# A minibinder against an Acidobacterium Hpt domain-containing protein

The target was an Hpt domain-containing protein from Acidobacterium.

Target sequence: MALDDEKLATIQIKLDAIWKASKPALLERLATLESSCGEWLDHPENEDARQTAHDAAHKLAGVLGTFGLARGSQIASEIERIVSTPGHEPLPQMPHLLAELREMIVVKQ

Starting minibinder: SIEESRAAATKNTKLVIELAAETIEVLAKTKPEEVPQTRKNFGAVVDMLSDGLPKEKRDALAKEFNDSADKVIEKAKQ

Modelled complex:
């Protein structure tokens, strides 16, 4: 039990270092999500934008989960769900979800 | 340069693969119900960090990740 706690603490230290190295790539993926969601909101018939948003949201949900950003992972999953439904009218909340997601990623040290 | 960026991506991806194995090993003993999602989450990081690499390199790193995770999960059953 004490050894397991010490190992988990060491793993967390390593995760923090990997987060710092990964943040630029993660921000690029977020920019892709923002751009594709913006295009889809303006042109809901743009299937390429919808698929790009879906892919980016799916991947972000897993990455954010790995780094302990549970709320960010939940937001990314919600965006993924929204863009998974062909013909669905884009939700008015989408810009707010994207802004909250960006804030969470940016403020994590 | 492209070569420097690819070397850094490979190095960082391998670090994540090692960390994933360490994490899954601990969880398999303490919180085994979290292992499937944790493996999926680490797989997403491997995918993100290797995204800019040539396909053959991406496939090799993905195989390395899955082999390493499989090995640790199987060991925990013994």

All structures and binding effects described here were predicted by computation, and none was measured in an experiment.

## 1. V26Y

Introducing V26Y was predicted to lower binding to the target. In the starting design, V26 on the binder's first helix rested against target K7 and L8. The tyrosine variant could not be placed reliably on the target, so its contacts offered no explanation. The starting design remained the running best.

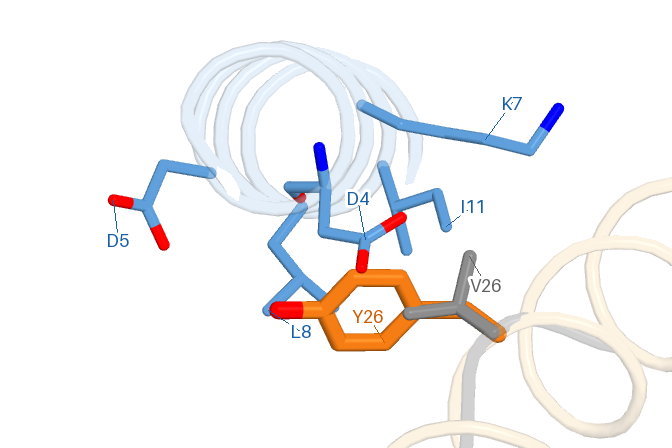
V26Y overlaid on the earlier pose near target D4, D5, K7, L8 and I11, with the old side chain gray, the new one orange and target residues blue. Throughout, dashed lines are the polar contacts of just the one model drawn; some don't hold up in repeat predictions, and the text doesn't count them.

## 2. D47N

With D47N, the binder was expected to hold the target more loosely. D47, on the second helix, had formed a salt bridge with target K59. Asparagine has a similar shape but no charge, so a lost attraction was a plausible cause, although the variant's position was uncertain. The swap was dropped.

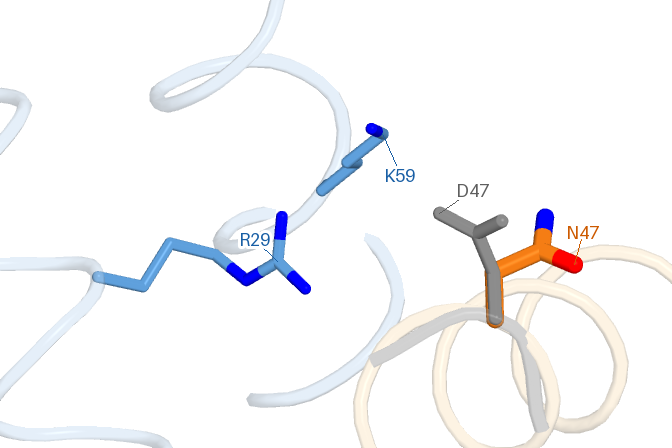
D47N beside target R29 and K59.

## 3. L19M/V45I/D47N

Predicted affinity after L19M/V45I/D47N was reduced. Binder L19 on the first helix had lain against target I11, K14 and L15, and V45 on the second against target V63, T66 and F67. Both replacements stayed hydrophobic but changed shape. No dependable complex emerged, and since D47N had already been unfavorable alone, neither of its companions could be judged.

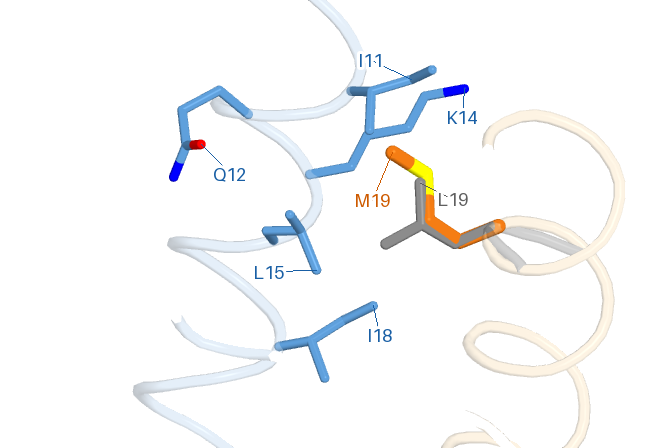
L19M overlaid on the earlier pose, with target I11, Q12, K14, L15 and I18.

## 4. A44Q

Introducing A44Q lowered the computed binding. A44, on the binder's second helix, had sat against target G62, where the absence of a side chain lets helices approach closely. Glutamine may have been too long for that spacing, but the model was too uncertain to show it, and alanine stayed.

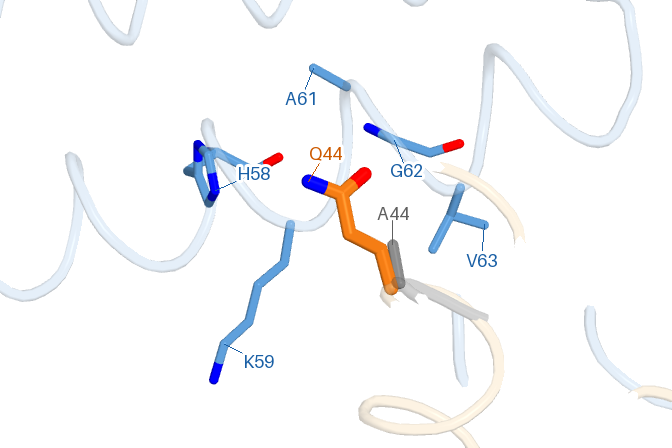
A44Q overlaid on the earlier pose, with target H58, K59, A61, G62 and V63.

## 5. N12Q/N41T/D47E

The N12Q/N41T/D47E variant was predicted to bind more loosely than the running best. N12, on the binder's first helix, had only grazed target A21. N41, on the second, had covered target G62, G65 and T66, with a backbone hydrogen bond to T66. The swaps lengthened positions 12 and 47 and put a branch near the backbone at 41. Without a trustworthy structure, the cause remained open.

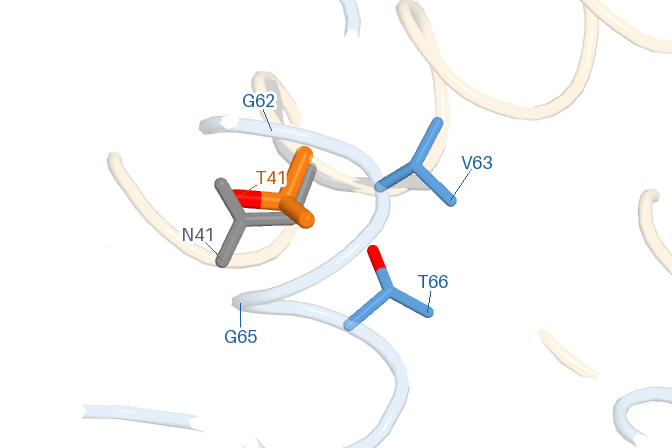
N41T overlaid on the earlier pose, with target G62, V63, G65 and T66.

## 6. V45D

Modelled affinity fell after V45D. The binder's valine had occupied the largely nonpolar patch of target V63, T66 and F67. The variant found no convincing placement, but a polar, charged group would probably pay to shed its water there and gain little in return. The starting design was kept.

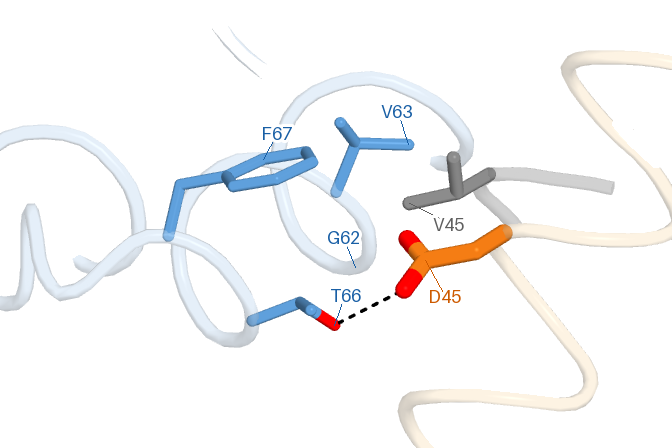
V45D among target G62, V63, T66 and F67.

## 7. N12L

Introducing N12L was predicted to raise binding greatly. Where asparagine had merely brushed target A21, leucine packed against both I18 and A21, apparently extending the first helix's hydrophobic contact onto an underused surface. A salt bridge also appeared between binder D51 and target R29, suggesting that the effect reached the second helix. This variant became the running best.

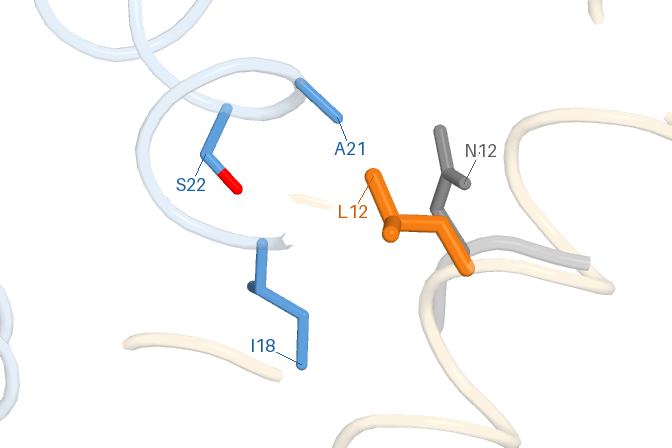
N12L beside target I18, A21 and S22.

## 8. L12A

With L12A, the binder was expected to hold the target far more loosely. Alanine kept no lasting contact with target I18 or A21, and a salt bridge that binder D47 made with target R29 in the running best also disappeared. Alanine favors helices too, so leucine's advantage probably lay in its nonpolar reach. L12 was retained.

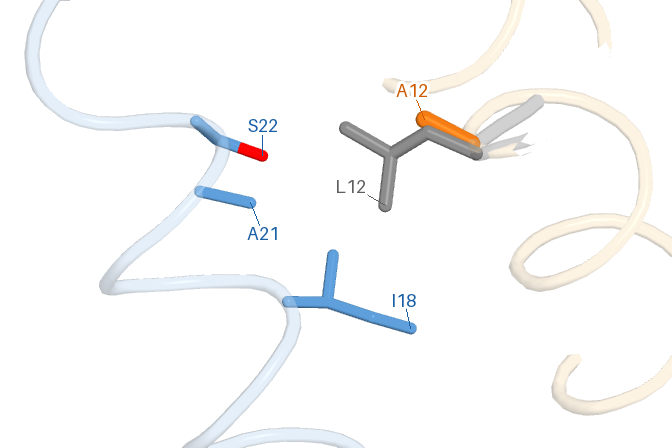
L12A beside target I18, A21 and S22.

## 9. A7E/Q37E/V45N

Computed affinity after A7E/Q37E/V45N was reduced. Binder positions 7 and 37 had no persistent target contact before or after. N45 still met target V63 and F67 but lost T66, and binder D47 lost its bridge to target R29. As with V45D, polarity in a nonpolar patch was a likely cost, although the added glutamates could have contributed. None of the swaps was kept.

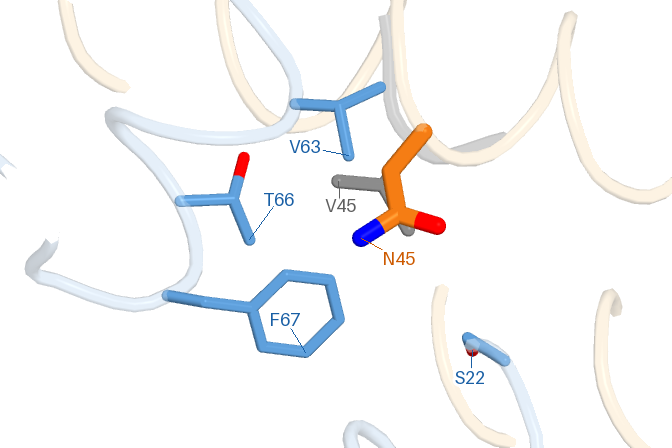
V45N among target S22, V63, T66 and F67.

## 10. L19I/F42L/M48W

Introducing L19I/F42L/M48W sharply lowered predicted binding. On the binder's second helix, F42 had contacted target L15 and T66, while M48 had nestled among target A25, L26, R29 and V63. A rigid tryptophan might not fit where flexible methionine did, but positions 19 and 42 were reshaped at the same time. No reliable complex was obtained to help distinguish these effects.

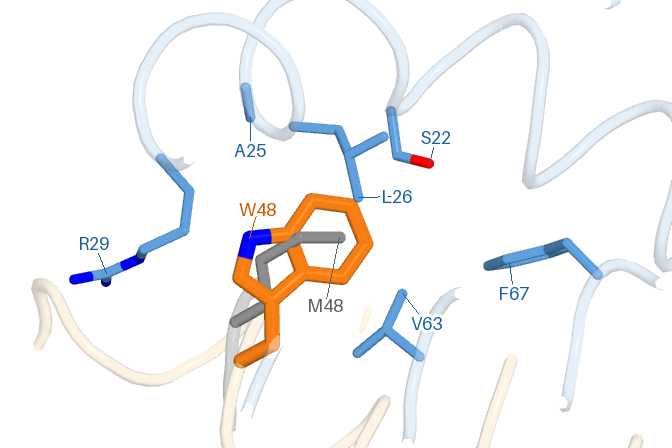
M48W among target S22, A25, L26, R29, V63 and F67.

## 11. R6Y/L49T/D51A

The R6Y/L49T/D51A variant was predicted to bind much like the running best. Binder position 6 stayed out of steady contact. On the second helix, T49 only skimmed target S22, against which leucine had packed, and A51 gave up the salt bridge to target R29. Meanwhile, binder L19 and D47 gained packing against target I18 and K59, respectively. Either these gains compensated or the lost contacts mattered little. The running best was unchanged.

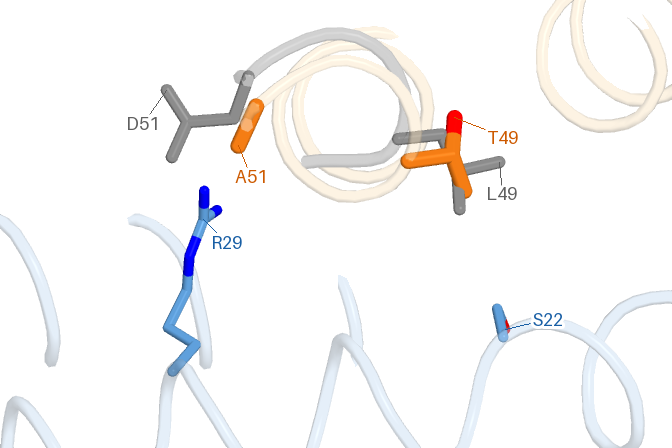
L49T/D51A beside target S22 and R29.

## 12. V26F

Predicted affinity after V26F was essentially unchanged. Phenylalanine kept valine's contacts with target K7 and L8 and also reached D4 and I11, while binder L19 picked up target I18. There was evidently room for a ring, but broader contact brought no clear benefit, and the swap was not adopted.

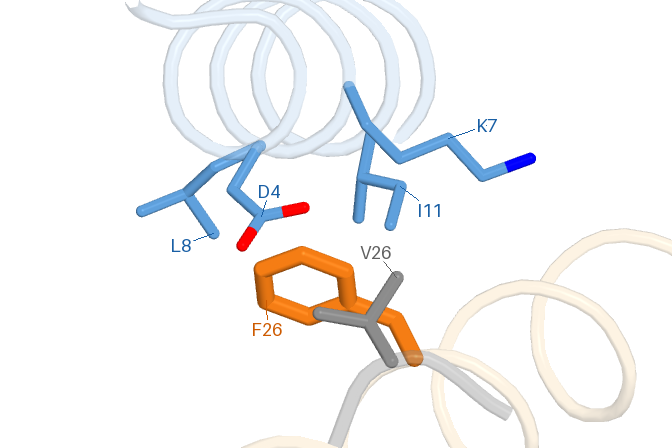
V26F beside target D4, K7, L8 and I11.

## 13. V26Y/F42M/L49E

Introducing V26Y/F42M/L49E raised the modelled binding, and all three swaps entered the running best. Binder Y26 spread over target D4, K7, L8 and I11, and binder L19 gained target I18. M42 lost phenylalanine's contact with target L15 but kept the packing and backbone hydrogen bond to target T66. E49 added a hydrogen bond to target S22, giving that small polar residue a polar partner.

No single swap could be credited. V26Y alone had been unfavorable in the starting design, so its effect may have depended on L12 or on the accompanying swaps.

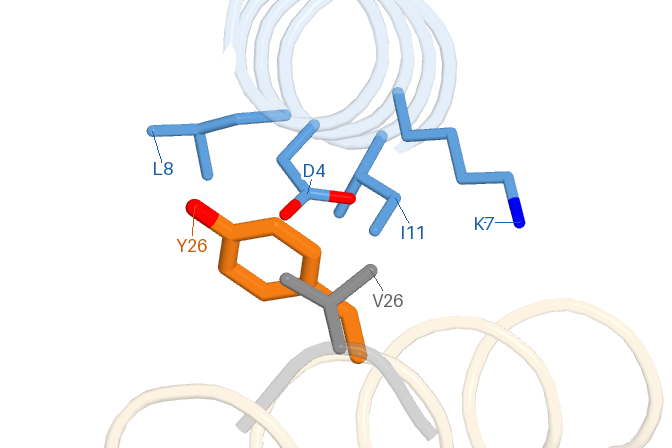
V26Y beside target D4, K7, L8 and I11.

## 14. M48V

With M48V, the binder was expected to hold the target much more loosely. Valine still touched target A25 and V63 but fell short of L26 and R29, and the neighboring binder D47 lost its salt bridges to target R29 and K59. Hydrophobicity alone was apparently insufficient at a site suited to methionine's long, pliable chain. M48 stayed.

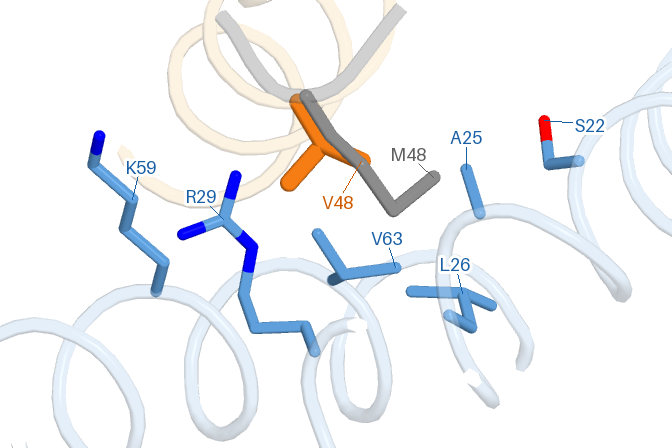
M48V among target S22, A25, L26, R29, K59 and V63.

## 15. V16M/L19W/E22M

Computed affinity after V16M/L19W/E22M was greatly reduced. Along the binder's first helix, V16 had met target I18, L19 had fitted among target I11, K14, L15 and I18, and E22 had formed a salt bridge with target K14. Crowding by tryptophan and loss of the charge pair were both plausible causes, but the variant could not be positioned well enough to tell. It was set aside.

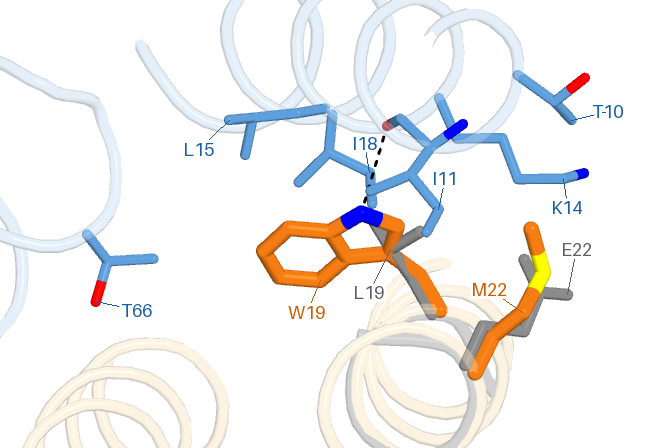
L19W/E22M near target T10, I11, K14, L15, I18 and T66.

## 16. L15F/A44Q/D47E

Introducing L15F/A44Q/D47E was predicted to lower binding steeply. On the first helix, binder F15 packed against target K14 and I18, whereas leucine had only grazed I18. Binder Q44 made hydrogen bonds to target H58 and the backbone of G62.

Established contacts suffered, however. Binder E47 kept neither of aspartate's salt bridges to target R29 and K59, binder N41 lost target G65, and binder M42 lost its backbone hydrogen bond to target T66. The longer side chains may have disturbed the seating of the second helix, in keeping with the earlier A44Q result, though the swaps were not separated here.

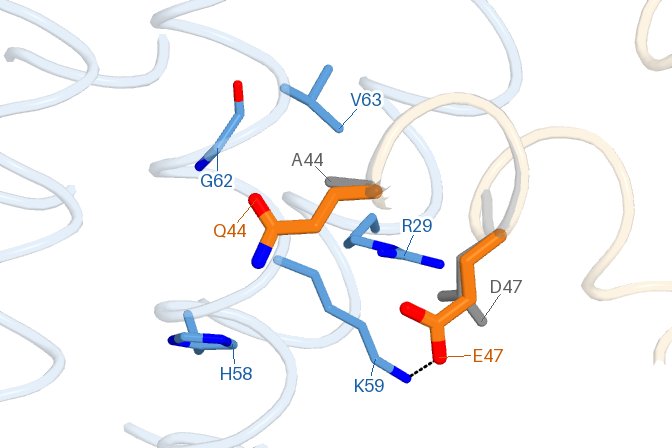
A44Q/D47E near target R29, H58, K59, G62 and V63.

## 17. N41H

The N41H variant was modelled as binding more loosely than the running best. Histidine preserved the packing against target G62, G65 and T66 and the backbone hydrogen bond to T66, so the contacts did not explain the decline. Asparagine was retained.

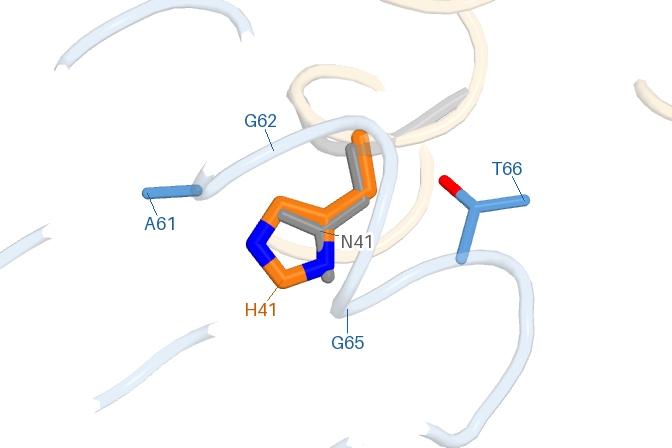
N41H beside target A61, G62, G65 and T66.

## 18. L15D

Predicted affinity after L15D was improved, and the variant became the running best. Binder position 15 made only glancing contact with target I18 as either leucine or aspartate, leaving the gain unexplained by contacts. A charged group may have suited this marginal position better than a partly exposed hydrophobic one.

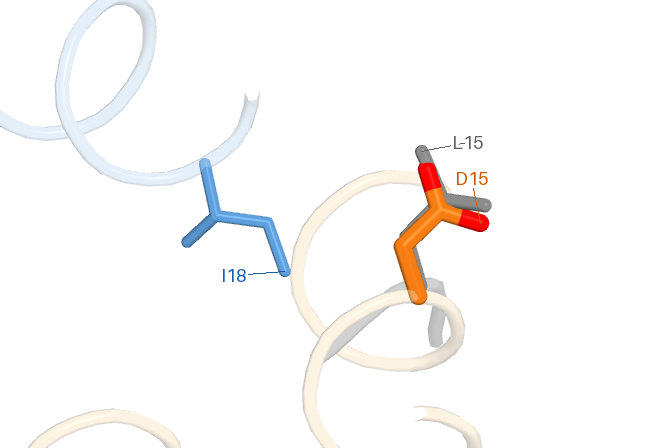
L15D beside target I18.

## What the predictions favored

The best design overall carried N12L/L15D/V26Y/F42M/L49E. It was predicted to bind far better than the starting design, with a confidently modelled interface.

Final sequence: SIEESRAAATKLTKDVIELAAETIEYLAKTKPEEVPQTRKNMGAVVDMESDGLPKEKRDALAKEFNDSADKVIEKAKQ

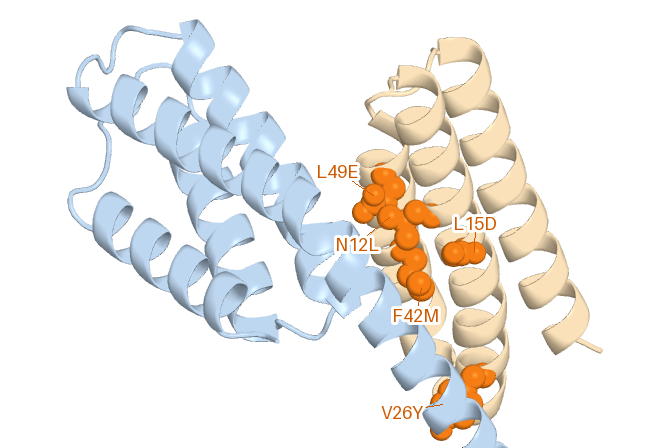
The final complex, with the target pale blue, the binder pale orange and side chains that differ from the start as orange spheres.

On the binder's first helix, the predictions favored a hydrophobic stripe along target I11, L15, I18 and A21. Leucine at binder position 12 gave the clearest gain, far outperforming asparagine and alanine, and V16 and L19 continued the stripe. Binder E22 and E25 paired with target K14 and K7, and aspartate was preferred to leucine at the peripheral position 15. An aromatic ring at 26 was accommodated in designs carrying L12, but showed no benefit alone.

On the second helix, they favored compact N41 and A44 opposite the target's glycines, nonpolar V45 against target V63, T66 and F67, and long, flexible M48 reaching target L26 and R29. Aspartate at 47 supplied a charge near target R29 and K59. Binder M42 and E49, facing target T66 and S22, were supported only as a set with Y26.

The predictions argued against polar residues at binder position 45, shortening 12 or 48, enlarging 41 or 44, and neutralizing 47. Tryptophan at 19 or 48 appeared only in combinations that fared much worse. Added contacts were no guarantee of better predicted binding, particularly when existing salt bridges and backbone hydrogen bonds were lost alongside them.